The starting design is an antibody Fv modelled against a RING-type domain-containing protein from Isochrysidales. All structures and outcomes here are computed, and none has been tested by experiment.

Target: MGNQASAGRPPQVSPEHLRPSPKVSQRAEFDERALRRAILERRLAPCTRGQDEASPHLDECPICMLNFPGGLNRSSCCKQPICTECYLQVAPRMSSRGVSCPFCKKDNYTVGYFGPPSAAARAKARQEEQLALASARKEPEPARGN

Starting design: VH: QVQLVQSGAEVKKPGSSVKVSCKASGGIFKNYRYSWVRQAPGQGLEWMGSIYLKVDQRNYAQKFQGRVTITADESTSTAYMELSSLRSEDTAVYYCARSRGVAFDHWGQGTLVTVSS VL: DIQMTQSPSSVSASVGDRVTITCRASQGIIIFLNWYQQKPGKAPKLLIYAASRLKSGVPSRFSGSGSGTDFTLTISSLQPEDFATYYCQQDLVDTTFGQGTKVEIK

In silico complex, binder last:
Amino acid sequence: MGNQASAGRPPQVSPEHLRPSPKVSQRAEFDERALRRAILERRLAPCTRGQDEASPHLDECPICMLNFPGGLNRSSCCKQPICTECYLQVAPRMSSRGVSCPFCKKDNYTVGYFGPPSAAARAKARQEEQLALASARKEPEPARGN
Amino acid sequence: QVQLVQSGAEVKKPGSSVKVSCKASGGIFKNYRYSWVRQAPGQGLEWMGSIYLKVDQRNYAQKFQGRVTITADESTSTAYMELSSLRSEDTAVYYCARSRGVAFDHWGQGTLVTVSS
Amino acid sequence: DIQMTQSPSSVSASVGDRVTITCRASQGIIIFLNWYQQKPGKAPKLLIYAASRLKSGVPSRFSGSGSGTDFTLTISSLQPEDFATYYCQQDLVDTTFGQGTKVEIK
Repeated sequence: MGNQASAGRPPQVSPEHLRPSPKVSQRAEFDERALRRAILERRLAPCTRGQDEASPHLDECPICMLNFPGGLNRSSCCKQPICTECYLQVAPRMSSRGVSCPFCKKDNYTVGYFGPPSAAARAKARQEEQLALASARKEPEPARGN
Repeated sequence: QVQLVQSGAEVKKPGSSVKVSCKASGGIFKNYRYSWVRQAPGQGLEWMGSIYLKVDQRNYAQKFQGRVTITADESTSTAYMELSSLRSEDTAVYYCARSRGVAFDHWGQGTLVTVSS
Repeated sequence: DIQMTQSPSSVSASVGDRVTITCRASQGIIIFLNWYQQKPGKAPKLLIYAASRLKSGVPSRFSGSGSGTDFTLTISSLQPEDFATYYCQQDLVDTTFGQGTKVEIK
């Protein structure tokens, strides 16, 4: 069972989303057949077009700062998201060997893809956002002068 | 809306310490890396270190190892930088900056620390 | 430590000129290279991240290119508000800034 797949009809992956944009294709050397297979087998997120504007159903890739539908890859170490285009530039061989996490710097960077977030996961994220906003209203400890 | 608001300017004597605060708003505090970058008058930018609470990680530039302590208080969404054993060459503007990934996309307004005898 | 070397240290240019600033890393940094603009008395402002991606709200006359060790910031047609100091910064191994490039009016 996919942890984040919806109960309804799973979306079919459009052919243009089985490979990265031409700009990334020209710069990163990766096995296109292996990538297509990984995306079709839902081991990596599809290469959808990123959007500049955030919205509740999009997830931001912190490397390119674009927003993507359908969920993103997540690191095993710190759970940080990454789109497949950015992942290919960090790990073009799609292997953890010799690759450090770009976020927490842990060795042997591994990502997983679990589809779009579930309704429960979205509700949890919204709750955490509300708590963060409430925390931001507290007065900080004053900076110490001497 | 993301804002990083720093504590006010300070004048310090050599040998003392300074602690600068950086209050963040916008987003979940622990999901971001907070870095401290200083700039001496007429000089370039110099990274001092960072804190990333999600994985309880602190990193310090080798130059400042042993003199700088970076902390954070998630309950107030505030990061702190303390620099000890101050010298006149520590006179600088101290910035906090936030990143989720790799780039510092938001910066505080800066805190001038003047070290003079 | 990864050392970042910017060239040139300063540029004297006129409005409308094409300005190119280079940044060289002492080791490969993949695409983990950012560009900042700083005006006197102000905090730095992110222009370009991930070597070539334009930050939202930054004019399209700014562009970045490169990967590995050699990176370039280009201003295609210099405007009066572009007179500032520009910094490159790597974020693969901790963080290191270049020494800065001051762009001045001729």

Heavy- and light-chain residues carry the prefixes H: and L:, and target residues have none. Numbering is sequential along each chain.

The Fv sits over the target's cysteine-rich region, with CDR-H2 against C78, Q80 and C104. H:R100 forms a salt bridge with E60, L:Y49 covers I63 to M65, and L:F32 rests on V90 and P102. H:I28 and the heavy framework reach the C-terminal stretch. Each variant is compared with the template, the best design so far.

## Variant 1: L:I31 and L:S52

There is reason to expect that L:I31->S with L:S52->D weakens binding. L:S31 trades a faint touch on Q89 for a hydrogen bond to R27, and L:D52 forms salt bridges with K23 and R27. Farther away, H:K23 loses its hydrogen bonds to the target backbone. The new polar contacts are not enough, and the template stays.

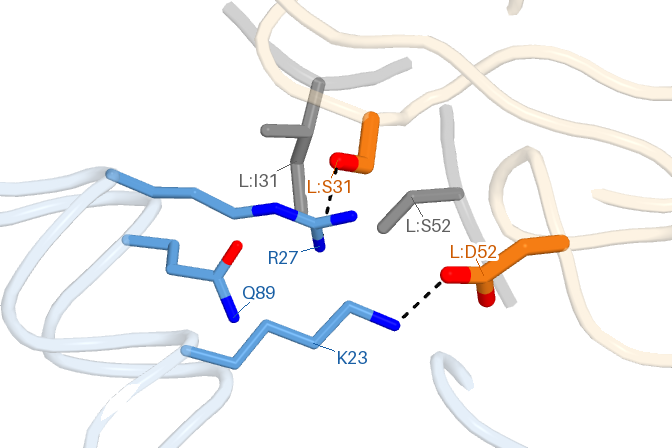
L:I31->S and L:S52->D near K23, R27 and Q89, with old side chains gray, new ones orange and target residues blue. The close-ups each come from a single predicted structure, whose polar contacts are dashed; only those that persist from model to model count as bonds in the text.

## Variant 2: L:S52

With L:S52->D alone, predicted affinity increases. Serine only grazed K23, whereas aspartate pairs with both K23 and R27, positive neighbors on one helix. The retained L:I31 now packs against R27, and the comparison implicates L:I31->S in the previous loss. This variant becomes the template.

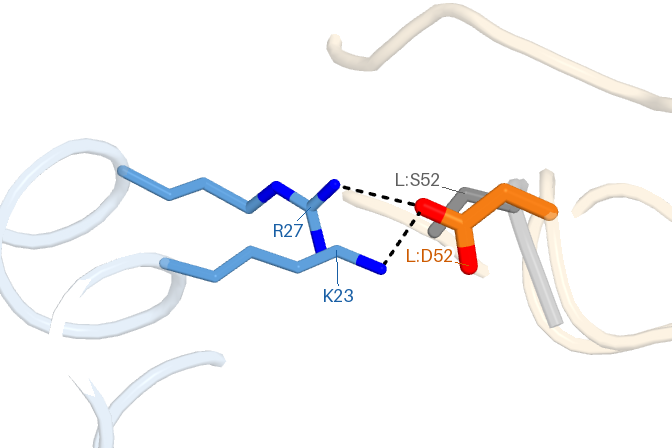
L:S52->D beside K23 and R27.

## Variant 3: H:G27 and H:D105

In the model, H:G27->N with H:D105->P leaves the binder about as sticky as before. Asparagine, like glycine, only brushes A132. Proline in CDR-H3 settles against M65, without evident benefit. Neither mutation is kept.

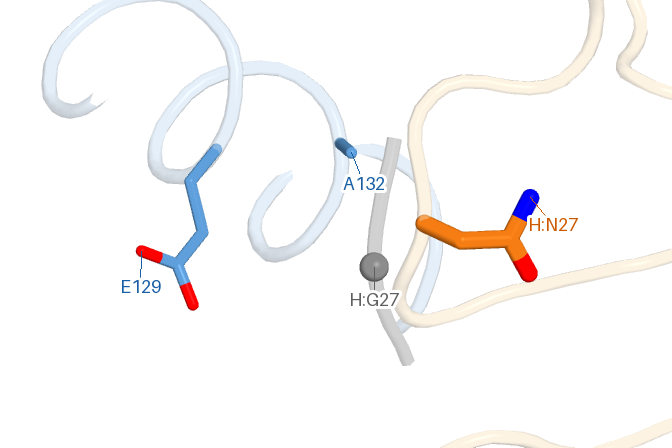
H:G27->N near E129 and A132.

## Variant 4: L:D52 and L:L92

We can expect weaker binding from L:D52->R with L:L92->F. Arginine gives up both salt bridges and brings a positive charge close to K23, a likely cause. Position L:92 also loses a backbone hydrogen bond to K105. The template stays.

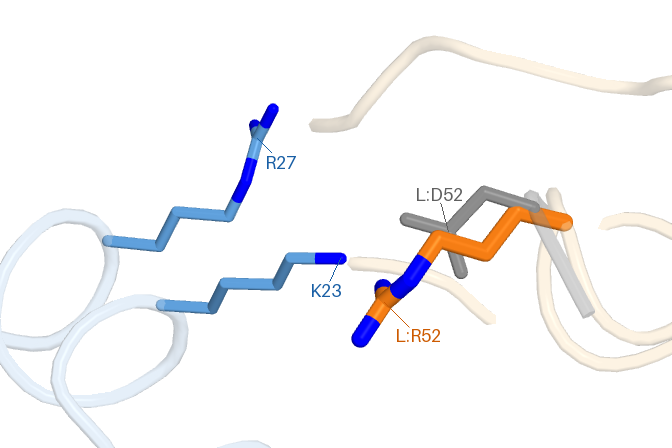
L:D52->R beside K23 and R27.

## Variant 5: H:G27

Computed affinity holds after H:G27->H. Histidine makes only glancing contact with A132, suggesting that this CDR-H1 position lies at the rim of the interface. The mutation is dropped.

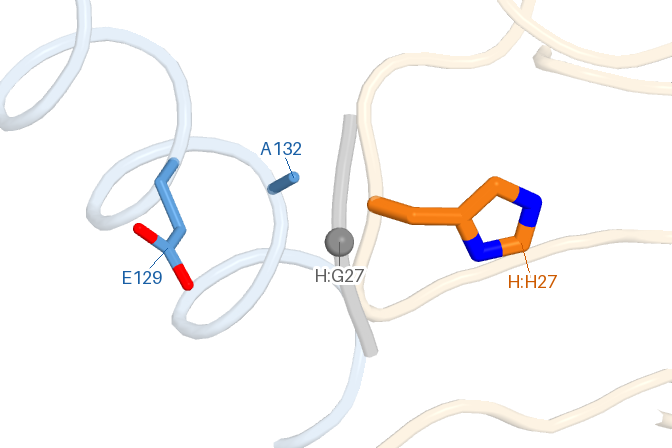
H:G27->H near E129 and A132.

## Variant 6: H:Y52 and L:A51

Together, H:Y52->F and L:A51->I make the modelled binder stickier. Removing the tyrosine hydroxyl ends a hydrogen bond to Q80, but H:V55 now packs on that residue. L:I51 just reaches R27, where alanine had no steady contact, and L:I31 shifts from R27 to I63. Better nonpolar packing may be responsible, though neither mutation can be credited separately. Both enter the template.

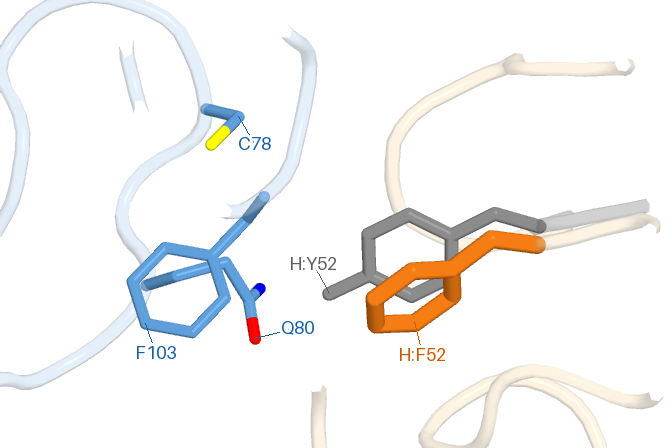
H:Y52->F among C78, Q80 and F103.

## Variant 7: H:R33 and L:Y49

Binding is expected to be far weaker with H:R33->H and L:Y49->D. The model no longer places the binder reliably, so there are no new contacts to read. In the template, H:R33 hydrogen-bonds to the F103 backbone, while L:Y49 bonds to the C64 backbone and packs on C64 and M65. A short, charged aspartate seems a poor substitute on that nonpolar surface. Both mutations are discarded.

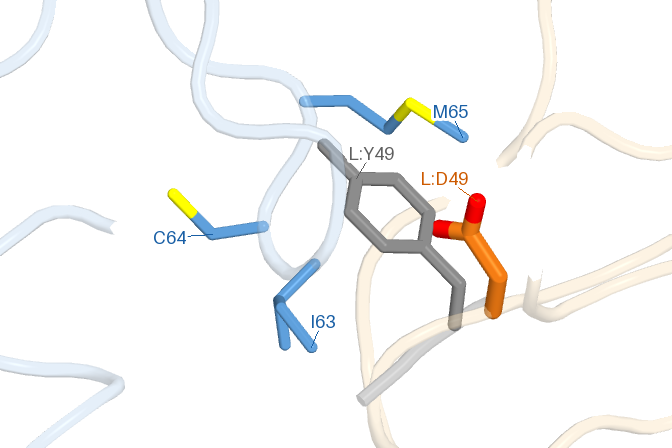
L:Y49->D near I63, C64 and M65.

## Variant 8: H:V55 and H:Q57

As a result of H:V55->W and H:Q57->S, predicted affinity falls sharply. Tryptophan keeps valine's contacts with C78, Q80 and C104 and adds F103, while serine loses glutamine's hold on C104. Crowding by the large ring, the lost contact, or both could be to blame. The template stays.

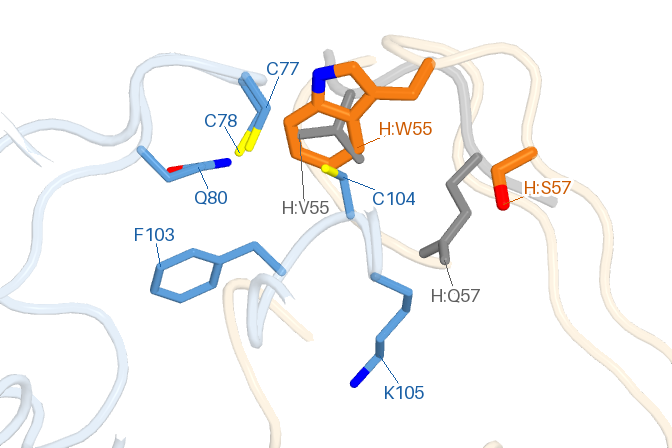
H:V55->W and H:Q57->S near C78, Q80, F103 and C104.

## Variant 9: H:V55 and L:A50

H:V55->L with L:A50->H renders the binder less sticky in the model. Leucine exchanges Q80 for F103, and histidine packs on C64 while L:I31 loses I63. Extra bulk at H:55 again accompanies a loss, although the partner mutation clouds the inference. Neither is kept.

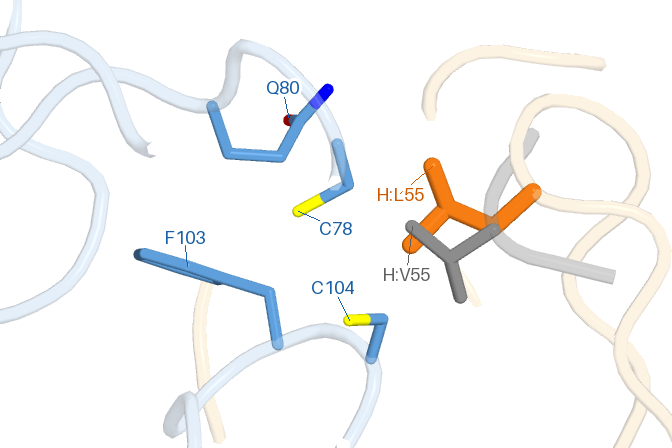
H:V55->L among C78, Q80, F103 and C104.

## Variant 10: L:F32 and L:R53

Expect much weaker binding from L:F32->I with L:R53->E. Phenylalanine spanned I63, V90 and P102, whereas isoleucine only skims P102. Glutamate gains a salt bridge with K23 but gives up arginine's packing on C64 and L66, and the pose shifts. The new charge pair apparently cannot replace so much packing, and the template stays.

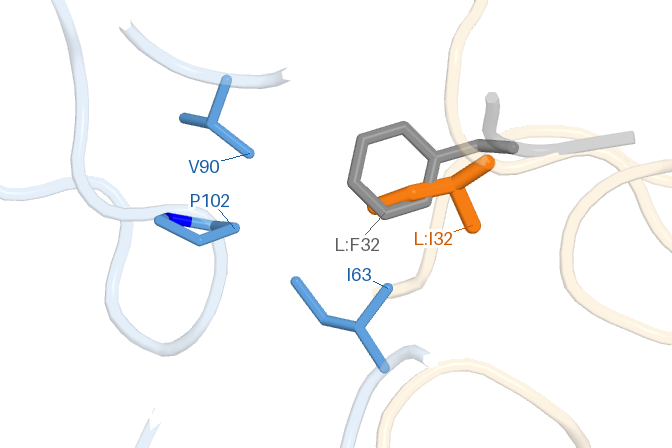
L:F32->I near I63, V90 and P102.

## Variant 11: H:G27 and L:I31

Predicted affinity is little changed by H:G27->S with L:I31->L. Serine hardly reaches L133, and leucine preserves isoleucine's packing on I63 and Q89. Either hydrophobic shape seems to serve at L:31. The template is unchanged.

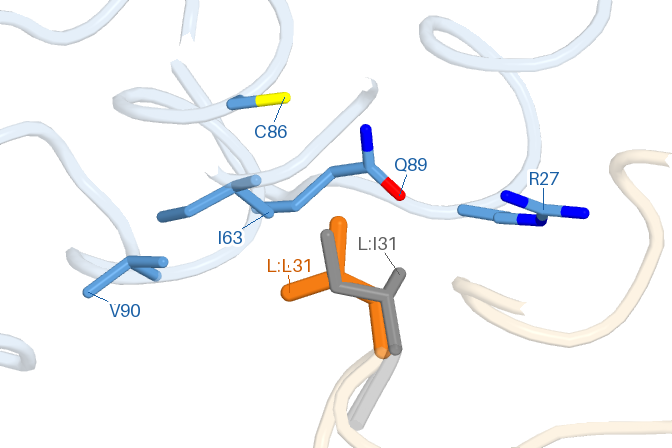
L:I31->L near I63, Q89 and V90.

## Variant 12: H:G27 and H:R33

The modelled binder is about equally sticky with H:G27->W and H:R33->L. Even tryptophan only grazes A132. Leucine loses the hydrogen bond to F103, and in a shifted pose H:F52 takes up packing on C78 and C104, perhaps compensating. Neither mutation is carried forward.

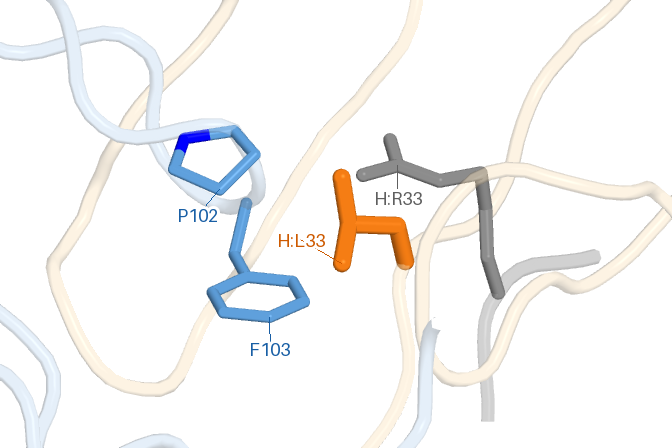
H:R33->L beside P102 and F103.

## Variant 13: H:I28 and H:R33

H:I28->F with H:R33->K is expected to leave binding much the same. Phenylalanine keeps E129 and A132 but loses E128, and lysine finds no lasting contact. The H:R33 hydrogen bond again looks dispensable, which points toward L:Y49->D in variant 7 without proving it. The template stays.

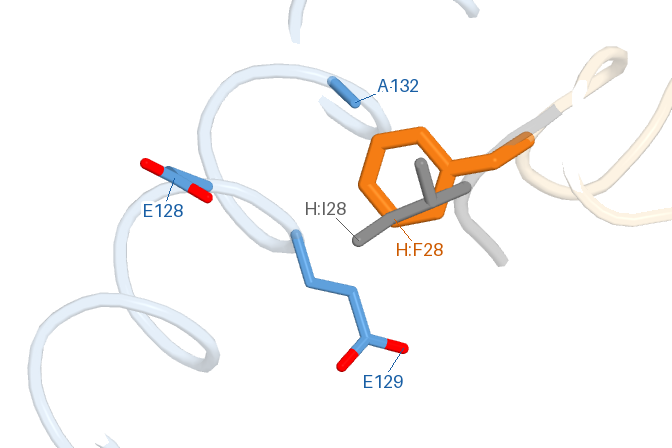
H:I28->F along E128, E129 and A132.

## Variant 14: H:V55 and L:R53

With H:V55->S and L:R53->H, computed affinity holds. The pose shifts, serine fits against C77, C78 and C104, and H:F52 packs on C78 and Q80. Histidine retains only a trace of arginine's contact with C64. A small residue at H:55 seems tolerable, but neither mutation is adopted.

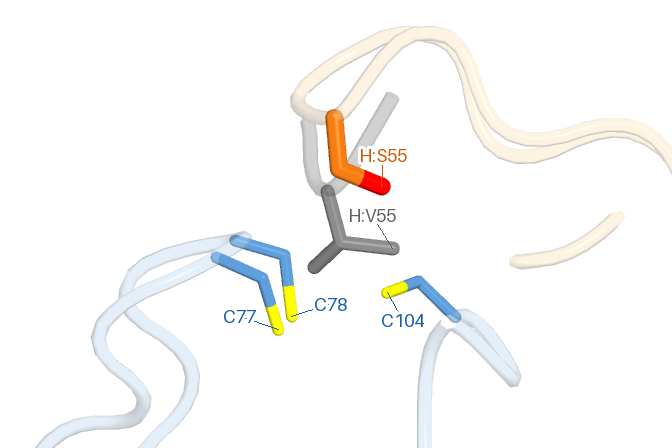
H:V55->S near C77, C78 and C104, with the old binder laid onto the new pose.

## Variant 15: H:Q57

In the model, H:Q57->E makes the binder neither more nor less sticky. Glutamate is close to glutamine in shape and packs on C104 just as it did, with no salt bridge appearing. The template stays.

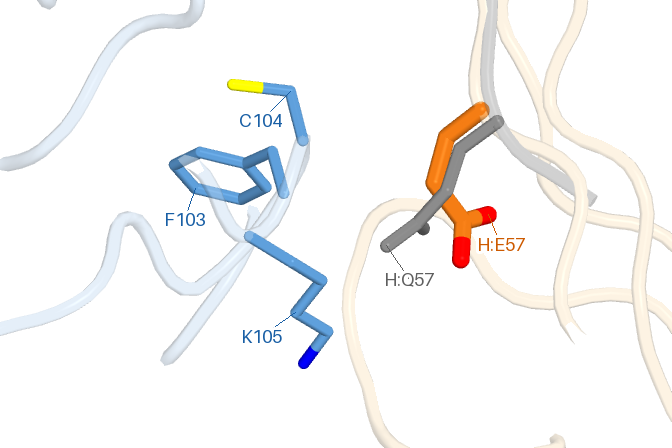
H:Q57->E near F103, C104 and K105.

## Variant 16: H:Q57 and L:I30

There is reason to expect stronger binding from H:Q57->E with L:I30->L. Leucine packs on V90, which isoleucine only brushed, and L:I31 joins it there, though L:I31 and L:F32 both leave I63. H:E57 now lies against K105 as well as C104. Since H:Q57->E alone was neutral, the gain probably needs the leucine, by itself or in combination. Both join the template.

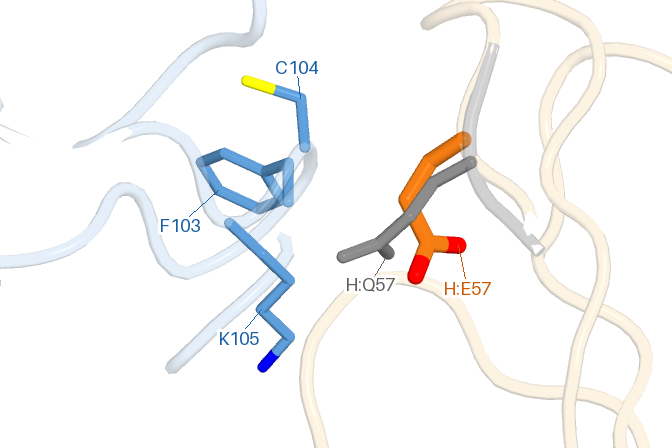
H:Q57->E beside F103, C104 and K105.

## Variant 17: L:I29 and L:T95

Predicted affinity holds with L:I29->V and L:T95->S. Neither position makes steady contact with the target before or after, which probably explains why trimming them matters little. Neither mutation is kept.

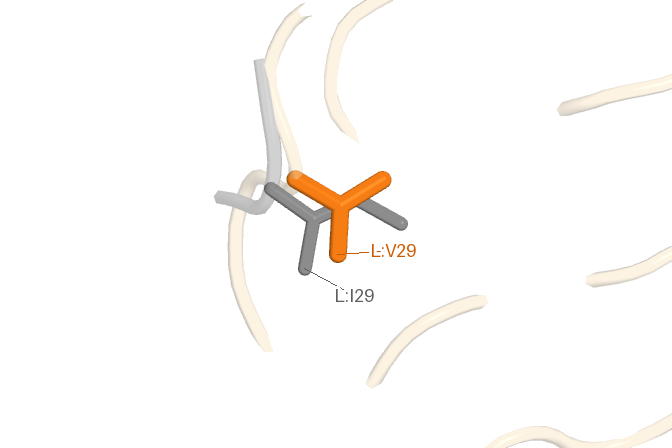
L:I29->V, with no target residue close enough to be drawn.

## What the predictions favor

The best design is variant 16, carrying L:S52->D, H:Y52->F, L:A51->I, H:Q57->E and L:I30->L. It has a confidently modelled interface and is predicted to bind far better than the starting design.

Final design: VH: QVQLVQSGAEVKKPGSSVKVSCKASGGIFKNYRYSWVRQAPGQGLEWMGSIFLKVDERNYAQKFQGRVTITADESTSTAYMELSSLRSEDTAVYYCARSRGVAFDHWGQGTLVTVSS VL: DIQMTQSPSSVSASVGDRVTITCRASQGILIFLNWYQQKPGKAPKLLIYAIDRLKSGVPSRFSGSGSGTDFTLTISSLQPEDFATYYCQQDLVDTTFGQGTKVEIK

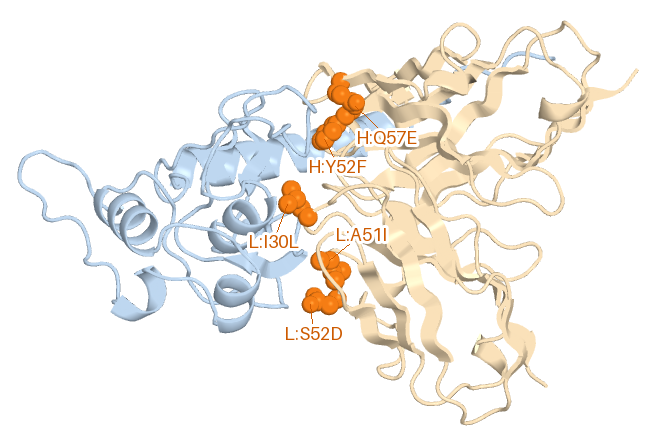
The final complex, with the target pale blue, the binder pale orange and side chains that differ from the start as orange spheres.

The clearest predicted preference is for an acidic side chain at L:52, facing K23 and R27. The models also favor hydrophobic residues at L:30 and L:31 around Q89 and V90, and aromatic rings at L:32 over V90 and P102 and at L:49 over C64 and M65.

On the heavy chain, they favor a compact residue at H:55 against C78 and C104, flanked by phenylalanine at H:52 and glutamine or glutamate at H:57. H:R100 pairs with E60 in the final model but was never varied. H:27 accepts many side chains without gain, and H:33 tolerates leucine or lysine.

The predictions argue against a positive charge at L:52 and serine at L:31. They also caution against bulk at H:55, shortening H:57, or removing the rings at L:32 and L:49, although these changes were tried only in pairs.